# Designing an antibody Fv against a Mucilaginibacter cupin

The target is a quercetin dioxygenase-like cupin family protein from Mucilaginibacter.

Target sequence: MDNKVFNQFADIETREMTPGYFSRIIHTPGNTINFLEVKAGAVSPMHQHINHQCAFVIEGQFELTVDGVSQILDTGTYAIIPPNVIHGGRAITDCKLVDIFDPVREDFKF

Starting Fv, numbered sequentially along each chain: VH: QVQLVQSGAEVKKPGASVKVSCKAFGYTFTSYGMHWVRQAPGQGLEWVGWIDPYEGETNYAQKFQGRVTMTRDTSISTAYMELSRLRSDDTAVYYCARPYSPFSSGLIWGQGTMVTVSS VL: DIQMTQSPSSVSASVGDRVTIACRASESITGALNWYQQRPGKAPQLLIYAADYLASGVPSRFSGSGSGTDFTLTINSLQPEDFATYYCQQNYYSPLTFGGGTKLEIK

The predicted pose of the binder on its target:
């Protein structure tokens, strides 16, 4: 079952990872993909991790802070966050985000 | 249960080196950075530096550059901090610490290792 | 480096009192502030992260507030076990820095 090729997005359990951040998470052997729905105004606390991260804004406006530098990311933009760089953010509108991590986020295996 | 267990107290003379170990339990060791923080007797907390146990990258506070080396052995889930050319003002409790959760910047601490430097 | 200034350096209070402890950052850290309790002879323990999020298992009488440069830790209805030193710490920018501590003494 865990190695099924064809899958339904709706079958992935939604988890509230921090207030206002709702995730559906997929793991491959090499990476973790986090599909996020974020409520307007919700804050992602400043944090860091060993994983390289690509953060994509699929819908909405998200204010991302990386190493003390803030930028508003609109629909269709993305950021590449190197390993161990402090980052966090705040949704300006309701957002749909996709985060891709390399290597796998073992701390996201529930 | 997440737990960080440190090596025992050390007594050293000025000019010597000390190596403190921190063994991780209850989580994937390479998934979280490891910080080192010290506290001299009756004093506040001072950040020494940090190691990425996945790739071994380190970052040291400027005060300790050239005297501190942080390493890890992933096969036994253990981080190390070595401080060289010890002086009496290096007398402190040395703590290892890791991030509390995936979205929290706060720290979970080991029990501490007392290092006493005296002639 | 971001300098963290705590006040007061010590406070005496009675069981049941409300106590506030202030922490000021030398520049804006947004909400990247943590609070720790350290009982004598023990390692620090996380109370509050991201300015106002209560860590798991921490009693609800503890709360945090603030953003930017000015932050407070509040203990409502002080209990005997709250005798400790309290530290603030920023994680907005490396190196991580701590306040000088506030020693809370129960009368």
């Amino acid at each position: 079952m865990d190695n099924k090729v064809f899958n339904q997005f709706a079958d992935i359990e939604t988890r509230e990872m921090t207030p206002g951040y709702f995730s559906r998470i997929i793991h491959t052997p090499g990476n973790t993909i986090n599909f996020l729905e974020v409520k307007a105004g919700a804050v992602s606390p400043m944090h860091q991790h060993i994983n390289h991260q690509c953060a994509f804004v699929i819908e909405g406006q998200f204010e991302l802070t990386v190493d003390g530098v803030s930028q508003i990311l609109d629909t269709g933009t993305y950021a590449i966050i190197p390993p161990n760089v402090i980052h966090g953010g705040r949704a300006i509108t309701d957002c749909k985000l996709v985060d891709i991590f390399d290597p796998v986020r073992e701390d996201f295996k529930f | 249960q997440v737990q960080l267990v440190q090596s025992g107290a050390e007594v050293k003379k000025p000019g010597a080196s000390v190596k403190v170990s921190c063994k991780a339990f209850g989580y994937t060791f390479t998934s979280y950075g490891m910080h080192w923080v010290r506290q001299a007797p009756g004093q506040g907390l001072e950040w020494v530096g940090w190691i990425d146990p996945y790739e071994g990258e380190t970052n040291y506070a400027q005060k300790f550059q050239g005297r501190v080396t942080m390493t890890r052995d992933t096969s036994i889930s253990t981080a190390y901090m070595e401080l060289s050319r010890l002086r009496s003002d290096d007398t402190a409790v040395y703590y290892c610490a890791r991030p509390y959760s995936p979205f929290s910047s706060g720290l979970i601490w080991g029990q501490g290792t007392m290092v006493t430097v005296s002639s | 480096d971001i300098q963290m200034t705590q006040s007061p350096s010590s406070v005496s209070a009675s069981v049941g009192d409300r106590v506030t402890i202030a922490c000021r950052a030398s520049e804006s850290i947004t909400g990247a502030l943590n609070w720790y309790q350290q009982r004598p002879g023990k390692a620090p323990q996380l109370l509050i992260y991201a300015a106002d999020y209560l860590a798991s298992g921490v009693p609800s009488r503890f709360s945090g507030s603030g953003s930017g440069t000015d932050f407070t830790l509040t203990i409502n209805s002080l209990q005997p076990e709250d005798f400790a030193t309290y530290y603030c710490q920023q994680n907005y920018y490396s190196p991580l820095t701590f306040g000088g501590g506030t020693k809370l003494e129960i009368k």

All structures here are computed, and every verdict on binding comes from a prediction about the interface rather than a measurement.

## Heavy F103G / light N91Q

Heavy F103 rests against target M17 and F108, while light N91 hydrogen-bonds to the backbone of target M46. What happens when the first becomes glycine and the second glutamine?

Result: Predicted affinity is far lower, and the starting design stays. The variant cannot be placed reliably on the target. Removing a ring and lengthening a hydrogen-bonding side chain could both be costly, but their effects are not separated here.

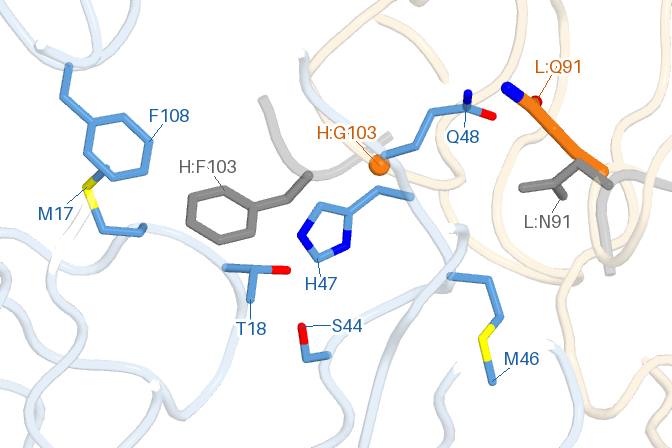
Heavy F103G / light N91Q laid onto the earlier pose near target M17, M46 and F108, with old side chains gray, new ones orange and target residues blue. The close-ups each come from a single predicted structure, whose polar contacts are dashed; the text counts only contacts that most of the models share.

## Heavy D52T/F103M

Heavy D52 touches target I50 and N84 and hydrogen-bonds to the latter. How does threonine fare there, with methionine replacing the heavy F103 ring beside target M17 and F108?

Result: The design ranks lower than the start and is dropped. Its binding geometry is uncertain. Threonine may miss the aspartate's hydrogen bond, or flexible methionine may fill the ring's space less well.

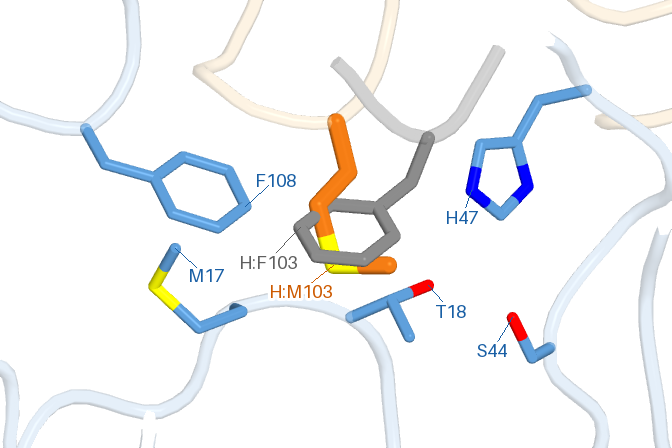
Heavy F103M with target M17, T18 and F108.

## Heavy S31Y / light N91Q

Heavy S31 only grazes target I50 and E106. What follows if it grows to tyrosine while light N91, the partner of the target M46 backbone, becomes glutamine?

Result: The modelled interaction gets much weaker, so the start remains the best design so far. There is no dependable structure to interpret. Light N91Q now appears in two large losses, though neither isolates it.

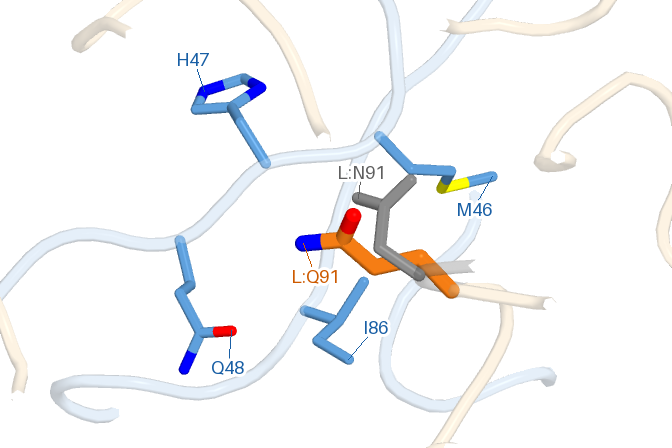
Light N91Q among target M46, H47, Q48 and I86.

## Heavy D52K / light Y53V

Lysine reverses the charge of heavy D52, which meets target I50 and N84. Valine shortens light Y53, which lies against target P19. Where does this pair rank?

Result: It ranks far lower than the start and is discarded. No trustworthy pose emerges. A long, positive lysine is unlikely to reproduce aspartate's bond to target N84, although losing the tyrosine may also matter.

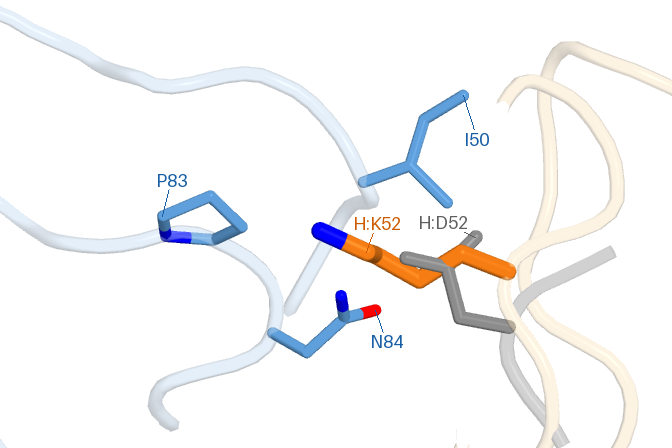
Heavy D52K beside target I50, P83 and N84.

## Heavy G33L

Heavy G33, in CDR-H1, has no side chain and scarcely reaches target I50. What does a leucine do here?

Result: Predicted affinity is far higher, and heavy G33L is carried forward. The leucine settles against target Q48 and N84, and heavy E57 gains a hydrogen bond to target N84. The new side chain probably fills space that glycine leaves empty. Although both its partners are polar, their carbon atoms and flat amide faces offer surface for close packing.

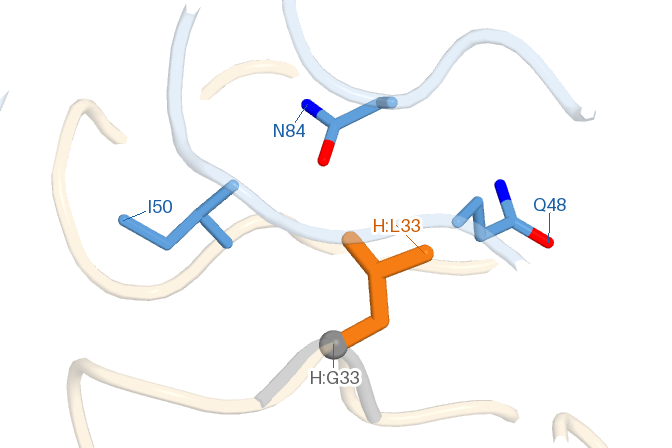
Heavy G33L with target Q48, I50 and N84.

## Light Y92L

In the design carrying heavy G33L, light Y92 of CDR-L3 spreads across target M46, T65 and G68. How does leucine compare?

Result: The modelled interaction gets weaker, and tyrosine stays. Leucine keeps the contacts with target M46 and G68 but loses T65. A broad aromatic ring may cover this surface better than a branched side chain.

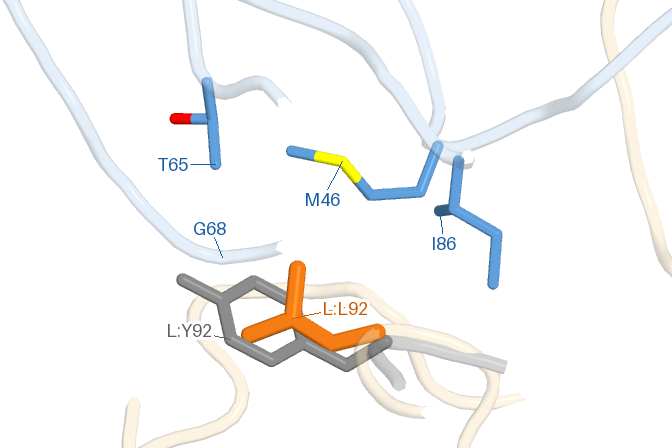
Light Y92L near target M46, T65 and G68.

## Light N91D

Light N91 hydrogen-bonds from CDR-L3 to the target M46 backbone. What is the effect of aspartate, which has nearly the same shape?

Result: This design ranks lower and is set aside. The hydrogen bond disappears, leaving only faint contact with target M46 and I86. Asparagine's side chain can donate a hydrogen bond and charged aspartate's cannot, which suggests that the site needs a donor.

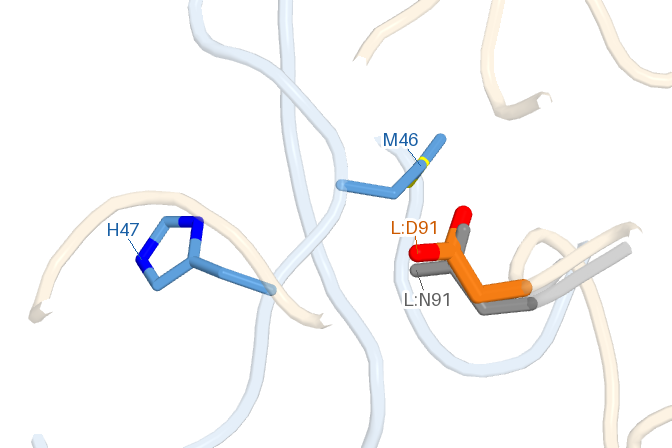
Light N91D beside target M46 and H47.

## Light T30S/Y53R

Light T30, in CDR-L1, just brushes target M46, and light Y53, in CDR-L2, leans on target P19. What comes of changing them to serine and arginine, respectively?

Result: The modelled interaction gets stronger, and both mutations join heavy G33L in the best design so far. The arginine hydrogen-bonds to target T18 and the backbone of target V43, and lies along target P45. The serine makes no lasting contact. Arginine's reach and multiple donors are the likelier explanation, but neither mutation is tested alone.

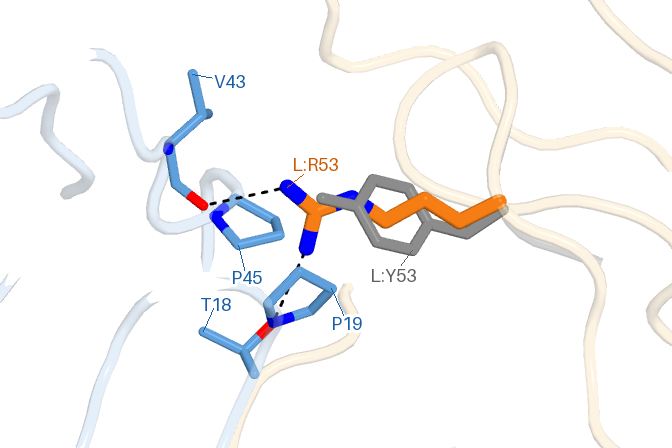
Light Y53R with target T18, P19, V43 and P45.

## Heavy W50K

The large ring of heavy W50, in CDR-H2, sits against target N84. How does the design respond to lysine?

Result: Predicted affinity is lower, so tryptophan is kept. Yet lysine hydrogen-bonds to target Q48 and the target N84 backbone, heavy S31 gains contact with target E106, and heavy L33 with target I50 and N84. These gains do not explain the loss. Perhaps partly burying a charge and giving up the ring cost more than the new bonds repay.

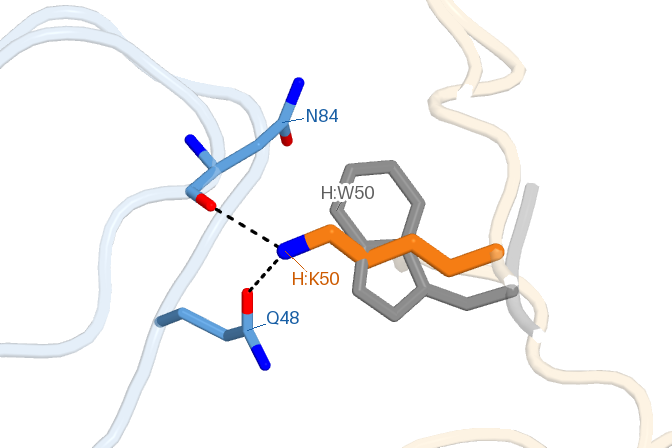
Heavy W50K near target Q48 and N84.

## Light Y92F/Y93G

Light Y92 now touches target M46 and G68, and light Y93 also meets target G68. What if the first loses its hydroxyl and the second its whole side chain?

Result: The design ranks about the same, and neither mutation is adopted. Phenylalanine preserves both contacts, while glycine only skims target I86. Unless opposing effects cancel, the ring suffices at light 92 and the side chain at light 93 adds little.

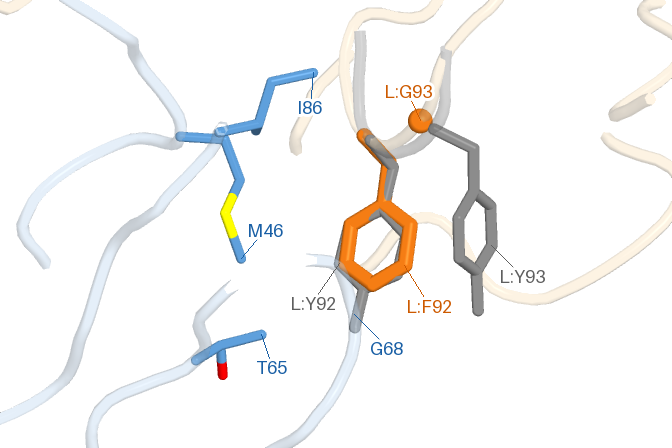
Light Y92F/Y93G with target M46, T65, G68 and I86.

## Heavy T28K

Heavy T28, in CDR-H1, contacts the acidic target residue E106. What does a lysine change?

Result: Predicted affinity is essentially unchanged, and threonine stays. Lysine keeps the contact and adds a salt bridge to target E106. Such a bridge can bring little net benefit because both charges already interact well with water, which may be the case here.

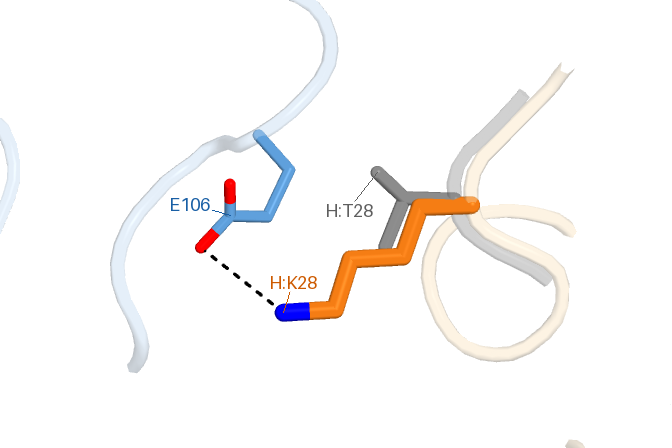
Heavy T28K beside target E106.

## Light N91Q

Glutamine keeps the amide of light N91, which bonds to the target M46 backbone, but adds one carbon. How does this mutation fare alone?

Result: It ranks lower than the best design so far and is not kept. Glutamine loses the hydrogen bond and makes only glancing contact with target M46, Q48 and I86. Together with light N91D, this suggests that the bond needs both a donor and asparagine's length.

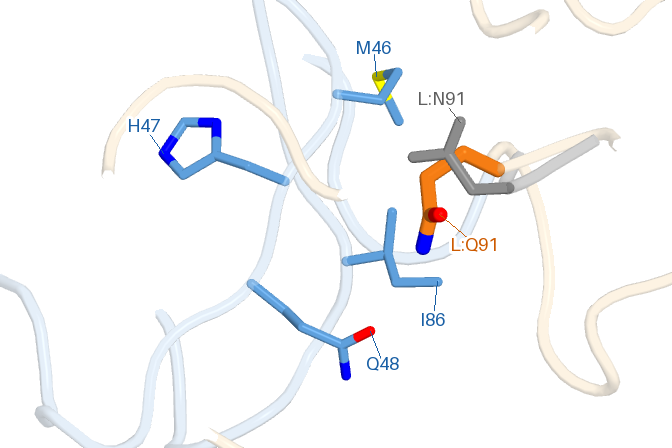
Light N91Q with target M46, H47, Q48 and I86.

## Heavy D52G

From CDR-H2, heavy D52 still touches target I50 and hydrogen-bonds to target N84. What happens when glycine takes its place?

Result: The modelled interaction gets far weaker, and aspartate is retained. The complex cannot be modelled with confidence, so new contacts are unknown. This single mutation does isolate the position, whose value probably lies in a short side chain that both fits closely and accepts a hydrogen bond.

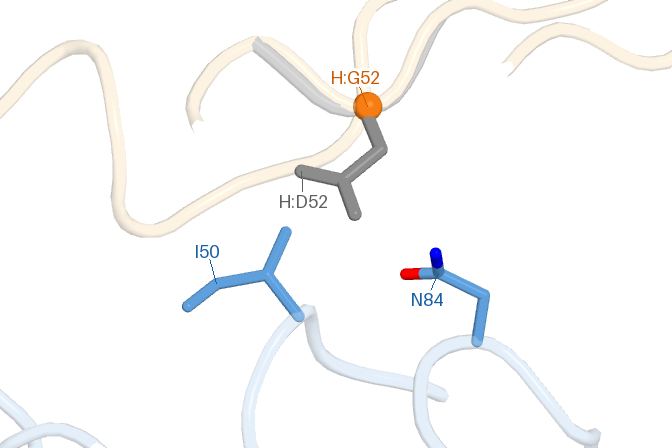
Heavy D52G laid onto the earlier pose, with target I50 and N84.

## Heavy P102D / light N91G

Heavy P102, in CDR-H3, nestles against target D107 and F108, and light N91 holds the target M46 backbone. How do aspartate at the first and glycine at the second perform?

Result: Predicted affinity is much lower, and both are rejected. The aspartate still touches target F108 but sits near the like charge of target D107. The glycine loses the hydrogen bond and hardly reaches target M46 and I86. Heavy F103 trades target F108 for P45, while heavy S31 and L33 gain target E106 and I50, respectively. Repulsion and the missing bond may both contribute.

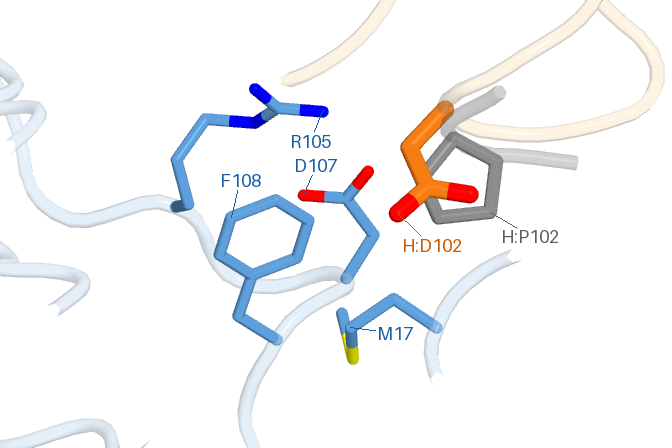
Heavy P102D near target M17, R105, D107 and F108.

## Heavy E57D/S101G

Heavy E57 hydrogen-bonds to target N84, whereas heavy S101 has no consistent target partner. What is the effect of shortening them to aspartate and glycine?

Result: The modelled interaction holds about level, and the best design so far stands. Neither new residue engages the target steadily, but heavy L33 regains contact with target N84. The glutamate's bond seems either dispensable or offset by that packing.

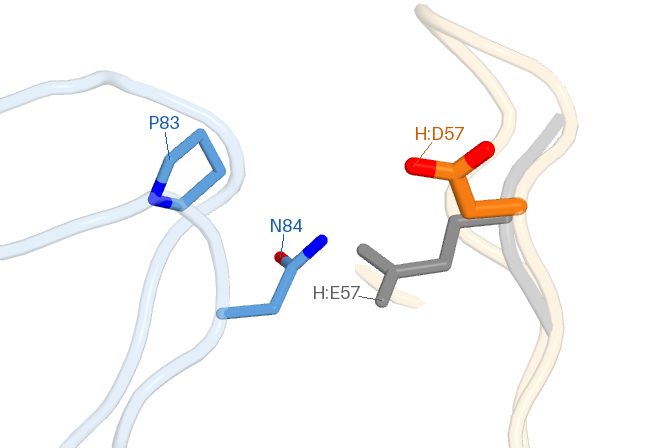
Heavy E57D with target P83 and N84.

## Heavy L33Y / light Y93S

Heavy L33 rests on target Q48, and light Y93 on target G68. What happens when the first grows to tyrosine and the second shrinks to serine?

Result: The design ranks far lower and is dropped. The tyrosine hydrogen-bonds to target Q48 and presses against Q48 and H49, while the serine touches target D67. These contacts do not account for the fall. Since light 93 tolerates glycine in an earlier pair, excess bulk at heavy 33 is a plausible but unproven cause.

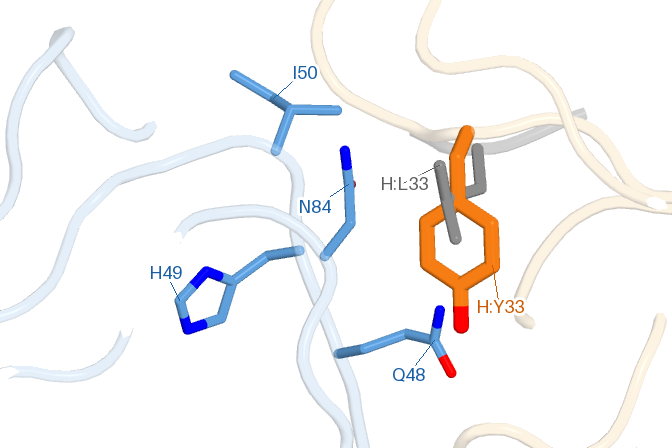
Heavy L33Y among target Q48, H49, I50 and N84.

## The resulting Fv

The best design overall carries heavy G33L and light T30S/Y53R, and its predicted affinity is far higher than that of the start.

Final sequence: VH: QVQLVQSGAEVKKPGASVKVSCKAFGYTFTSYLMHWVRQAPGQGLEWVGWIDPYEGETNYAQKFQGRVTMTRDTSISTAYMELSRLRSDDTAVYYCARPYSPFSSGLIWGQGTMVTVSS VL: DIQMTQSPSSVSASVGDRVTIACRASESISGALNWYQQRPGKAPQLLIYAADRLASGVPSRFSGSGSGTDFTLTINSLQPEDFATYYCQQNYYSPLTFGGGTKLEIK

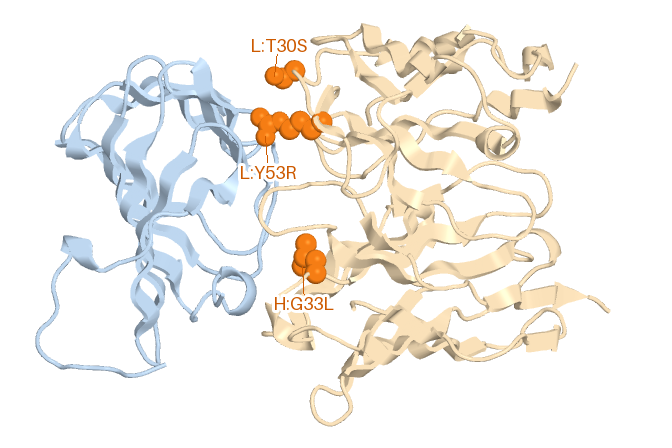
The whole final complex, target pale blue and binder pale orange, with heavy G33L and light T30S/Y53R as orange spheres.

## What this target wants from a binder

Around target Q48, I50 and N84, the predictions favor a medium-sized hydrophobic leucine at heavy 33, tryptophan at heavy 50 and a hydrogen-bonding aspartate at heavy 52. At target M46, they favor asparagine's short donor at light 91 and an aromatic ring at light 92.

Paired mutations give less certain support to arginine at light 53, reaching target T18, V43 and P45. The same caution applies to proline at heavy 102 and phenylalanine at heavy 103, which together cover target M17, D107 and F108.

The predictions argue against replacing heavy D52 or light N91, putting lysine at heavy 50 and, more tentatively, placing an acid near target D107 or a bulky ring at heavy 33. Heavy 28, 57 and 101 and light 93 appear more tolerant. An extra hydrogen bond or salt bridge does not by itself ensure higher predicted affinity, so weigh each against the packing it replaces and the charge it takes out of water.